# Edits to a nanobody against a tail fiber assembly protein

The target was a tail fiber assembly protein from Enterobacteriaceae: MINFKKFTSYTPDEDKSELVEAGVVFLRDENGNDWYECQKFFHENTIKIVYDSDNIVVSISNDVSTLWPVGASVAEIEILPEGVDINGNWMFDGKNVVERVRTADELKAMAESRRTG

The starting nanobody, numbered sequentially along its chain: QVQLVESGGGLVQAGGSLRLSCAASGFPVLAGYVYWYRQAPGKEREWVAAINLIYGDTRYADSVKGRFTISRDNAKNTVYLQMNSLKPEDTAVYYCNVRLYVYRSGPEDYWGQGTQVTVSA

Modelled complex:
Amino acid sequence: MINFKKFTSYTPDEDKSELVEAGVVFLRDENGNDWYECQKFFHENTIKIVYDSDNIVVSISNDVSTLWPVGASVAEIEILPEGVDINGNWMFDGKNVVERVRTADELKAMAESRRTG
Amino acid sequence: QVQLVESGGGLVQAGGSLRLSCAASGFPVLAGYVYWYRQAPGKEREWVAAINLIYGDTRYADSVKGRFTISRDNAKNTVYLQMNSLKPEDTAVYYCNVRLYVYRSGPEDYWGQGTQVTVSA
């Protein structure tokens, strides 16, 4: 299962300095894997997701090169549920995309917001 | 003004060769990914070849592997598709797509207008 976690920007080695000068922003995951280099490991026409630090799915594509995972993680998955969206209602549990389970604190905050709104 | 212009299409007999060009203007340097796609009449557009201009990797669809080669000339901001051993089933309009990653904005796509390739039996 392909899952590259926690991409952040970084300054690459000097052999890439011309690209940095041209405005290319380099990202690497928590293990030092460069985003542009690691894209070759994803399979063609599979499902790729970007998920944030709360495991919320924020992007979905079959073409990994369309994704921009700054501050986020990228995984390849086998099954995309019916009705999935990127509006904060779906999360990645480490294997599958599943409907988001709201915490008690989140439910309490939502109830308070409705009362004051 | 940012533009991509494909050229090099034409009519060729089976077994022949063509070289397509995707020339980019309005970019300071061609830094990103370049894809070639093709679309035959009545069919969905399909991916053909890709080059990662950051790391130099190339990838090919199974139907063209061993016959087509993607390459670049950075001095001219141009990417090429060398097509050898052409078959009638390679007949299509060929498009280049450039996908750039700059300034934390994420990928930006640019498409050419396409160039016709016709392979006679």
């Amino acid at each position: 299962m392909i899952n590259f976690k926690k991409f952040t920007s970084y300054t690459p080695d000097e052999d890439k300095s011309e690209l940095v000068e041209a405005g290319v922003v380099f990202l690497r995951d928590e293990n030092g894997n460069d985003w542009y280099e690691c894209q070759k490991f994803f399979h063609e026409n599979t499902i790729k997701i970007v998920y944030d630090s709360d495991n919320i799915v924020v992007s979905i594509s079959n073409d990994v090169s369309t994704l921009w995972p700054v501050g986020a993680s990228v995984a390849e998955i086998e099954i995309l549920p019916e009705g999935v969206d990127i509006n904060g209602n779906w999360m990645f549990d480490g294997k599958n995309v599943v409907e988001r389970v709201r915490t008690a604190d989140e439910l309490k905050a939502m109830a308070e917001s409705r009362r004051t709104g | 003004q940012v533009q991509l212009v494909e050229s090099g299409g034409g009519l060729v007999q089976a077994g022949g060769s063509l070289r397509l060009s995707c020339a980019a203007s309005g970019f300071p340097v061609l830094a990103g990914y370049v894809y070639w796609y093709r679309q035959a009449p009545g069919k969905e557009r399909e991916w053909v070849a890709a080059i990662n201009l950051i790391y130099g990797d190339t990838r090919y669809a199974d139907s063209v592997k061993g016959r087509f080669t993607i390459s670049r000339d950075n001095a001219k901001n141009t990417v090429y598709l060398q097509m050898n051993s052409l078959k009638p089933e390679d007949t299509a309009v060929y498009y280049c797509n450039v996908r750039l990653y700059v300034y934390r904005s994420g990928p930006e796509d640019y498409w050419g207008q396409g160039t016709q390739v016709t392979v006679s039996a």

All structures and outcomes here were computed, and none was confirmed by experiment.

Trial 1. Carrying G106M in CDR3, the binder was predicted to attach less firmly than the starting design, the initial reference. Methionine, like glycine, only grazed target W68, and binder Y103 lost its packing on target G23. The loop may have needed glycine's flexibility.

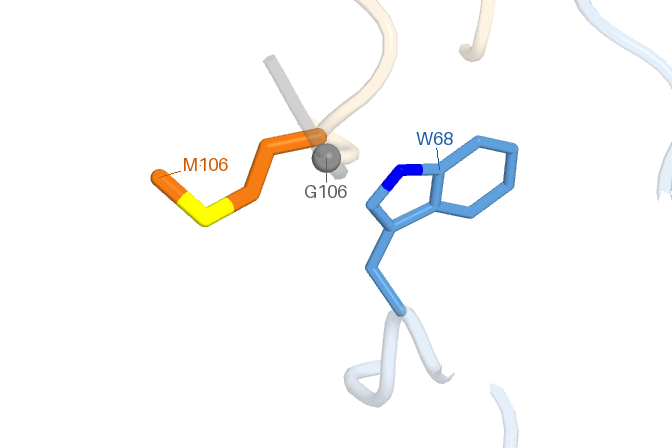
G106M beside target W68, with the old side chain gray, the new one orange and target residues blue. In every panel, a dashed line is a polar contact in that particular model; the text goes by what most predictions agree on, which may be fewer bonds.

Trial 2. I'd call P107L a heavy loser for predicted binding. This CDR3 proline had rested on target T66 and W68, whereas the leucine variant could not be placed reliably. Proline's ring restrains the backbone, which probably helped shape the loop.

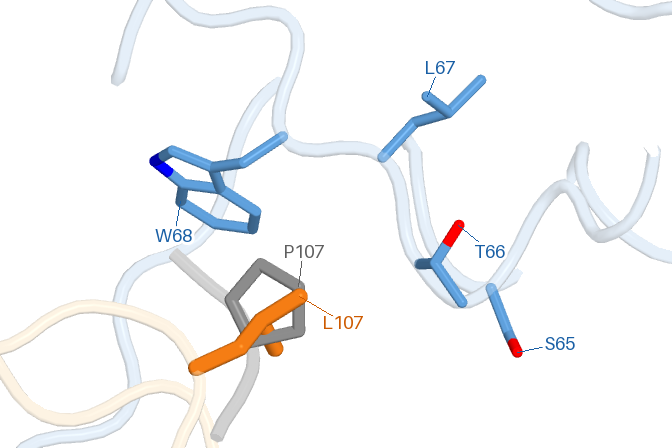
P107L with target S65, T66, L67 and W68.

Trial 3. The R59I variant, modelled with the target, was seemingly a much weaker binder. The CDR2 arginine had formed a salt bridge with target E44, which isoleucine cannot do. With the variant's position uncertain, it was unclear whether the lost charge or the new branched shape mattered.

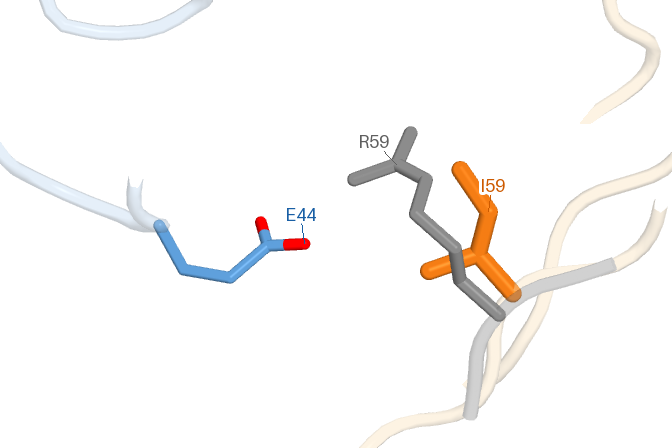
R59I near target E44, with the variant laid onto the earlier design's pose.

Trial 4. The predicted grip of the I54P variant loosened sharply, and no dependable complex emerged. In CDR2, isoleucine had packed against a hydrophobic patch formed by target L19, F26 and Y36. Proline has less reach and may also have distorted the loop.

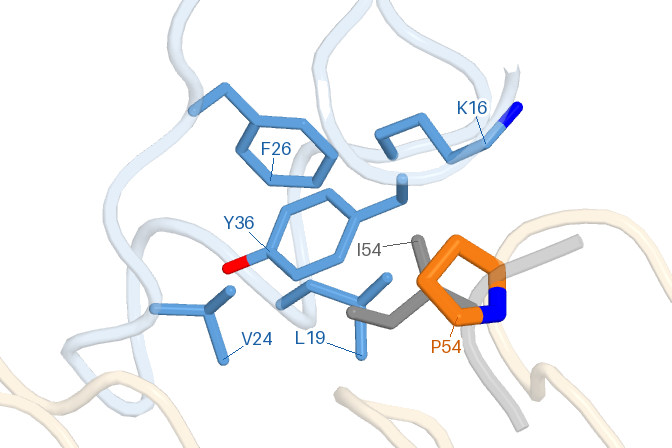
I54P with target K16, L19, V24, F26 and Y36.

Trial 5. As for I54G, it was predicted to bind worse. The binder adopted a different pose, in which glycine merely brushed target K40. Together with the proline result, this suggested that a sizeable hydrophobic side chain here helped anchor the binder.

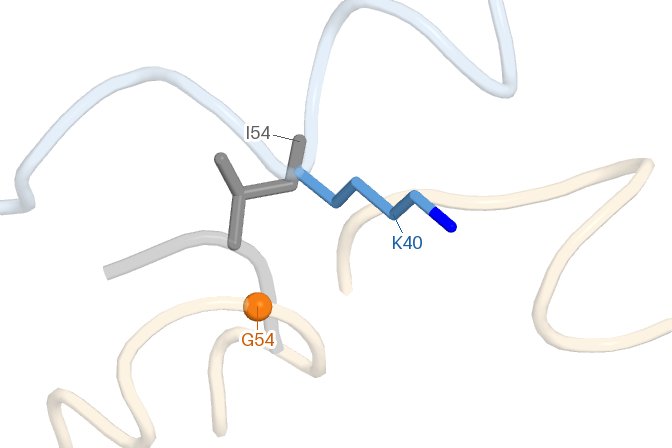
I54G near target K40, with the old binder laid onto the new pose.

Trial 6. In this binder, Y55G reduced predicted binding and left the pose uncertain. The CDR2 tyrosine had lain against target K16, D34, Y36 and E37, hydrogen bonding to D34. Glycine offered neither a broad packing surface nor a hydroxyl.

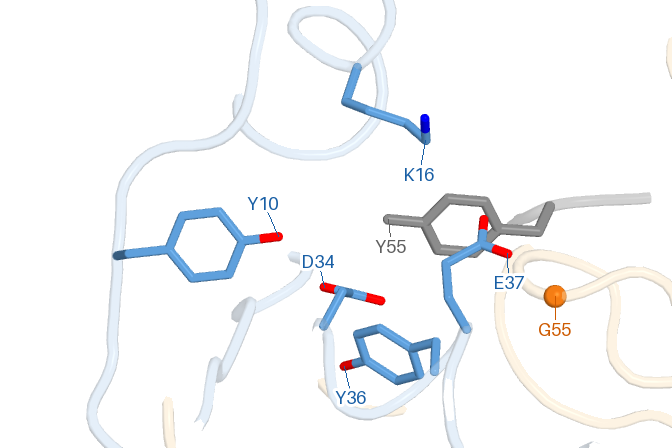
Y55G with target Y10, K16, D34, Y36 and E37.

Trial 7. Carrying N52D and G106D, the binder was expected to attach far less firmly, and it had no trustworthy pose. N52 in CDR2 had hydrogen bonded to the backbone of target Y36, while G106 had skimmed W68. Added negative charge may have suited this acidic target poorly, but neither edit could be blamed individually.

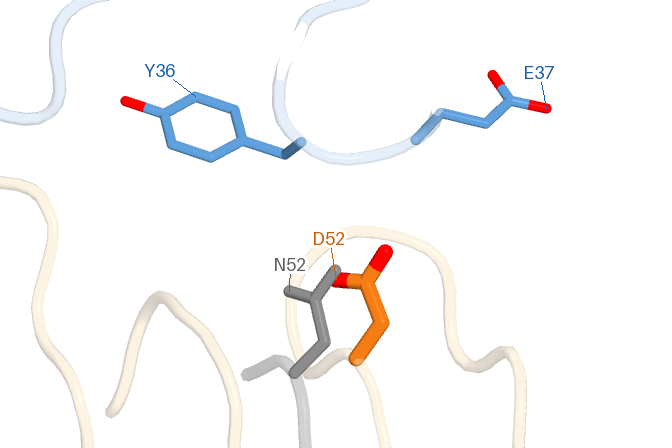
N52D with target Y36 and E37.

Trial 8. I'd call Y55K a severe loser for predicted binding. Lysine might have paired with target D34 or E37, yet no convincing complex formed. As with glycine, the likely problem was the loss of tyrosine's flat ring and hydroxyl, which a positive charge did not replace.

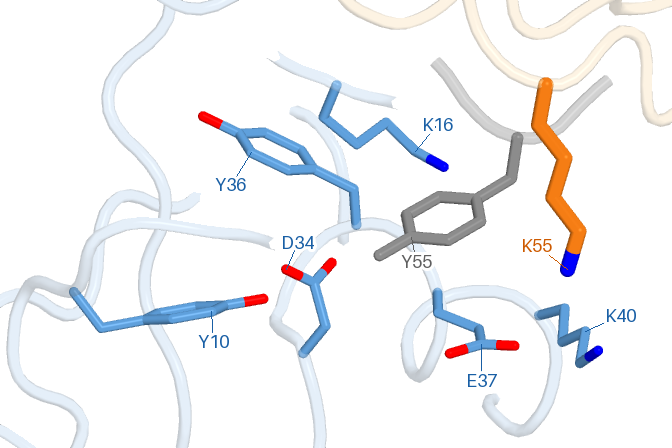
Y55K near target K16, D34, Y36 and E37, with the variant laid onto the earlier design's pose.

Trial 9. The variant with Y35H and Y55F was, in the model, a far weaker binder of uncertain orientation. Both edits removed a hydroxyl: Y35 in CDR1 had hydrogen bonded to target S65, and Y55 to target D34. Keeping rings at both sites was not enough, although the two effects could not be separated.

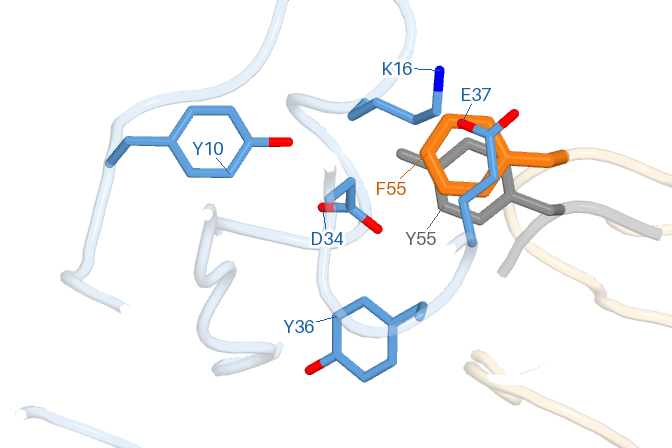
Y55F with target Y10, K16, D34, Y36 and E37.

Trial 10. The computed grip of the R104I variant tightened, and it became the reference. This CDR3 position kept its backbone hydrogen bond to target W68 and traded packing on V25 for V70, a nonpolar neighbor that plausibly suited isoleucine. Binder Y101 gained a backbone-to-backbone hydrogen bond with target V25, and binder D57 met target K40. These gains apparently outweighed the loss of binder Y33's bond to the target Y36 backbone and binder R99's packing on target S65 and T66.

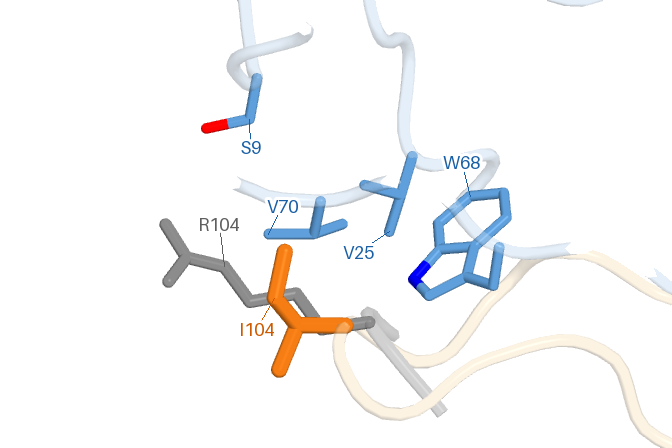
R104I with target S9, V25, W68 and V70.

Trial 11. As for Y101H in CDR3, it was predicted to bind far worse. Histidine kept the backbone bond to target V25 and the packing on W68, but lost Y36 and the hydrogen bond to the S65 backbone. The smaller ring probably could not span the site, even though binder R99 regained target T66.

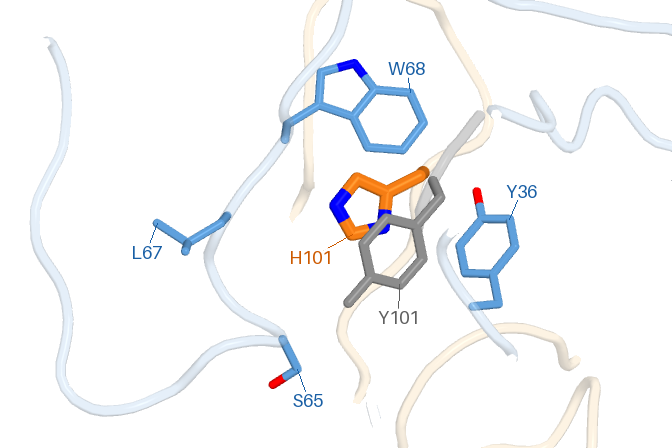
Y101H with target Y36, S65, L67 and W68.

Trial 12. Together, Y101I and I104A greatly reduced predicted binding. Of tyrosine's target partners, I101 retained only Y36. A104 lost target V70 and the backbone bond to W68, and binder Y33 came off target Y36. Smaller side chains seemed to undermine CDR3's hold, though each edit's share was unknown.

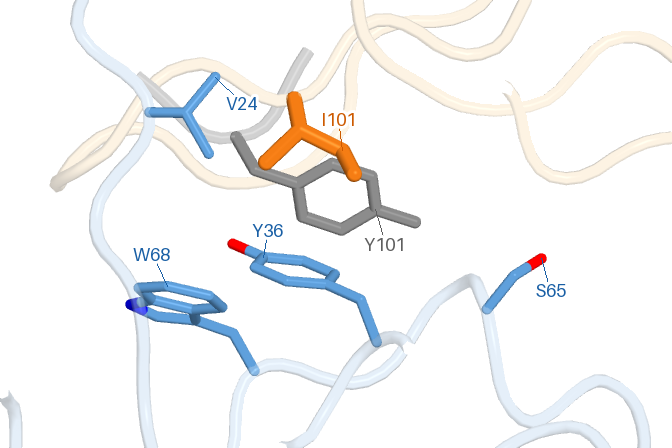
Y101I with target V24, Y36, S65 and W68.

Trial 13. Carrying I54L and Y101L, the binder was predicted to attach less firmly. L54 kept target F26 and Y36 but missed L19. L101 packed on target V24 and Y36, without tyrosine's hydrogen bonds or its contact with W68. Binder Y33, V102 and P107 also lost packing. Hydrophobicity alone appeared insufficient for this pair of sites.

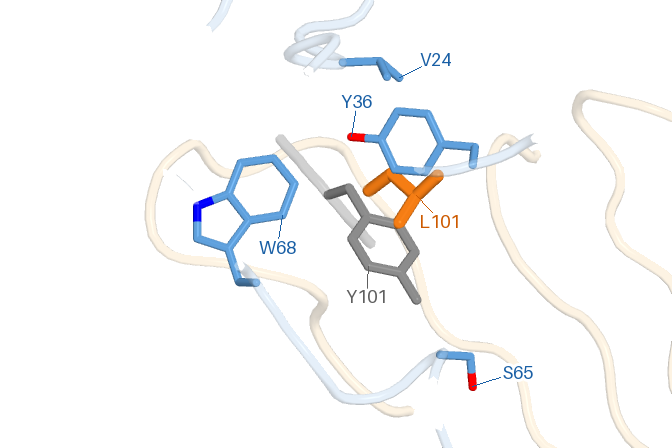
Y101L with target V24, Y36, S65 and W68.

Trial 14. I'd call Y103S a winner for predicted binding, and it joined R104I in the reference. Both tyrosine and serine at this CDR3 position made only glancing contact with target V25 and W68, and binder D57 lost its packing on target K40. The contacts did not explain the gain.

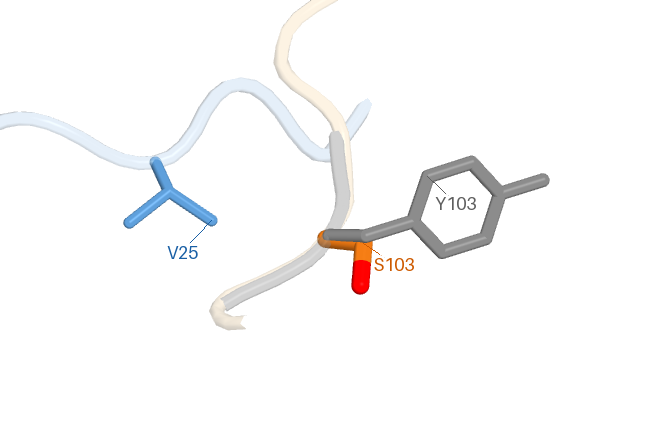
Y103S beside target V25.

Trial 15. The modelled V102R variant was seemingly about as good a binder as the reference, which stayed unchanged. Valine in CDR3 had packed on target G23 and V24, while arginine kept only G23. Binder I104 made firmer contact with target V70, perhaps offsetting the loss.

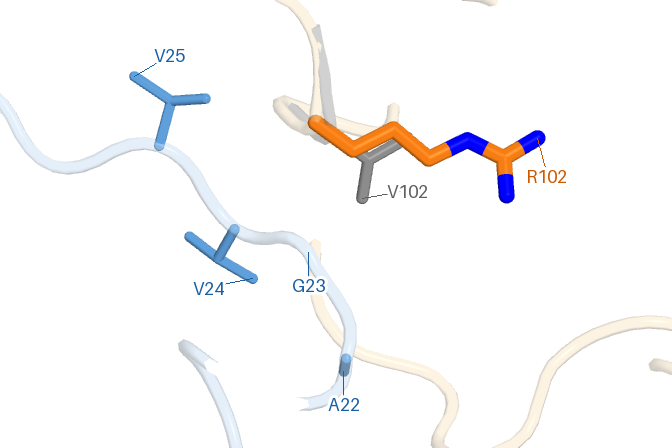
V102R with target A22, G23, V24 and V25.

Trial 16. With D57M and R59Y in CDR2, the predicted grip tightened, and both edits entered the reference. D57 had scarcely reached target K40, whereas methionine packed on E37 and K40, plausibly against their aliphatic stems. Y59 gave up the salt bridge to target E44 and only grazed K40, while binder P28 gained packing on target A22. Neither edit was tested alone, but the salt bridge was dispensable in this combination, so its loss need not explain the R59I result.

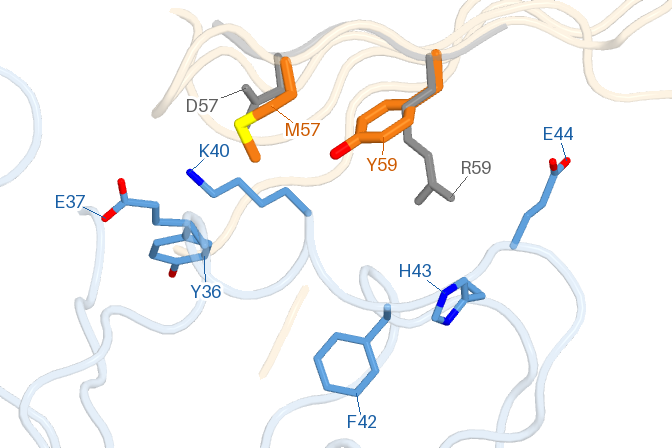
D57M and R59Y with target Y36, E37, K40 and E44.

Trial 17. As for P107M, it was predicted to bind worse. Methionine kept target T66 but lost W68, and binder P28 left target A22. As with leucine, a flexible hydrophobic side chain seemed a poor substitute for proline's compact, rigid ring.

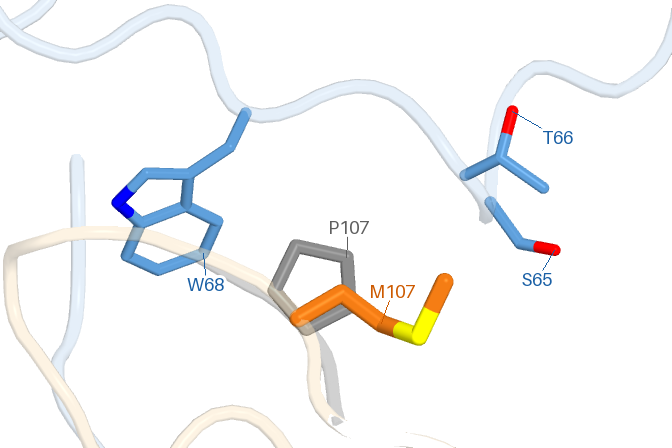
P107M with target S65, T66 and W68.

Trial 18. In the updated reference, V102R left predicted binding about the same and was not kept. Arginine again retained target G23 and lost V24, suggesting that the V24 contact contributed little.

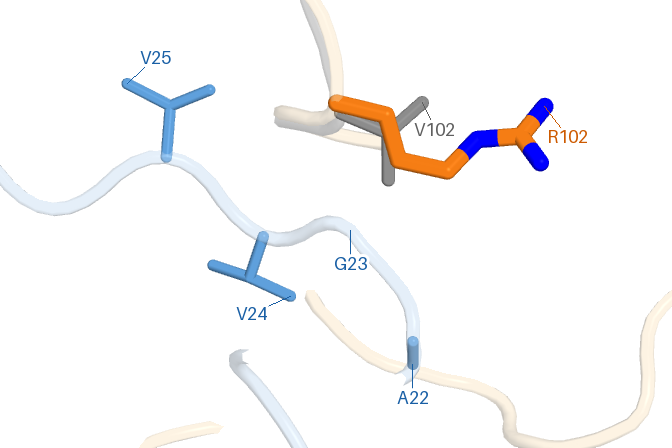
V102R with target A22, G23, V24 and V25.

The best design carried D57M, R59Y, Y103S and R104I. It was predicted to bind far better than the start, with a confidently modelled interface: QVQLVESGGGLVQAGGSLRLSCAASGFPVLAGYVYWYRQAPGKEREWVAAINLIYGMTYYADSVKGRFTISRDNAKNTVYLQMNSLKPEDTAVYYCNVRLYVSISGPEDYWGQGTQVTVSA

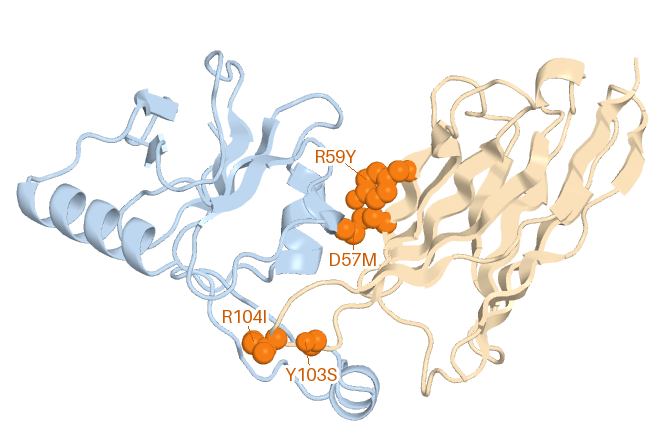
The final complex, with the target pale blue, the binder pale orange and the side chains that differ from the start as orange spheres.

The predictions favored a binder that held the target with both CDR2 and CDR3. In CDR2, they favored isoleucine at 54 on target L19, F26 and Y36, and tyrosine at 55 across target K16, D34, Y36 and E37. Methionine at 57, lying on target E37 and K40, was favored in combination with tyrosine at 59.

In CDR3, they favored tyrosine at 101 to span target Y36, S65 and W68, isoleucine at 104 beside target V70, and proline at 107 on target T66 and W68. Serine was preferred to tyrosine at 103, and position 102 tolerated valine or arginine.

Polar contacts completed the modelled interface: binder Y33 with target Q39, binder Y35 and R99 with target D63 and S65, and binder N52 with the target Y36 backbone. None of these binder residues was edited alone.

The predictions argued against shrinking residue 54, replacing Y55, Y101 or P107, or introducing methionine at 106 or isoleucine at 59. They also disfavored the paired edits that placed aspartates at 52 and 106 or removed the hydroxyls at 35 and 55.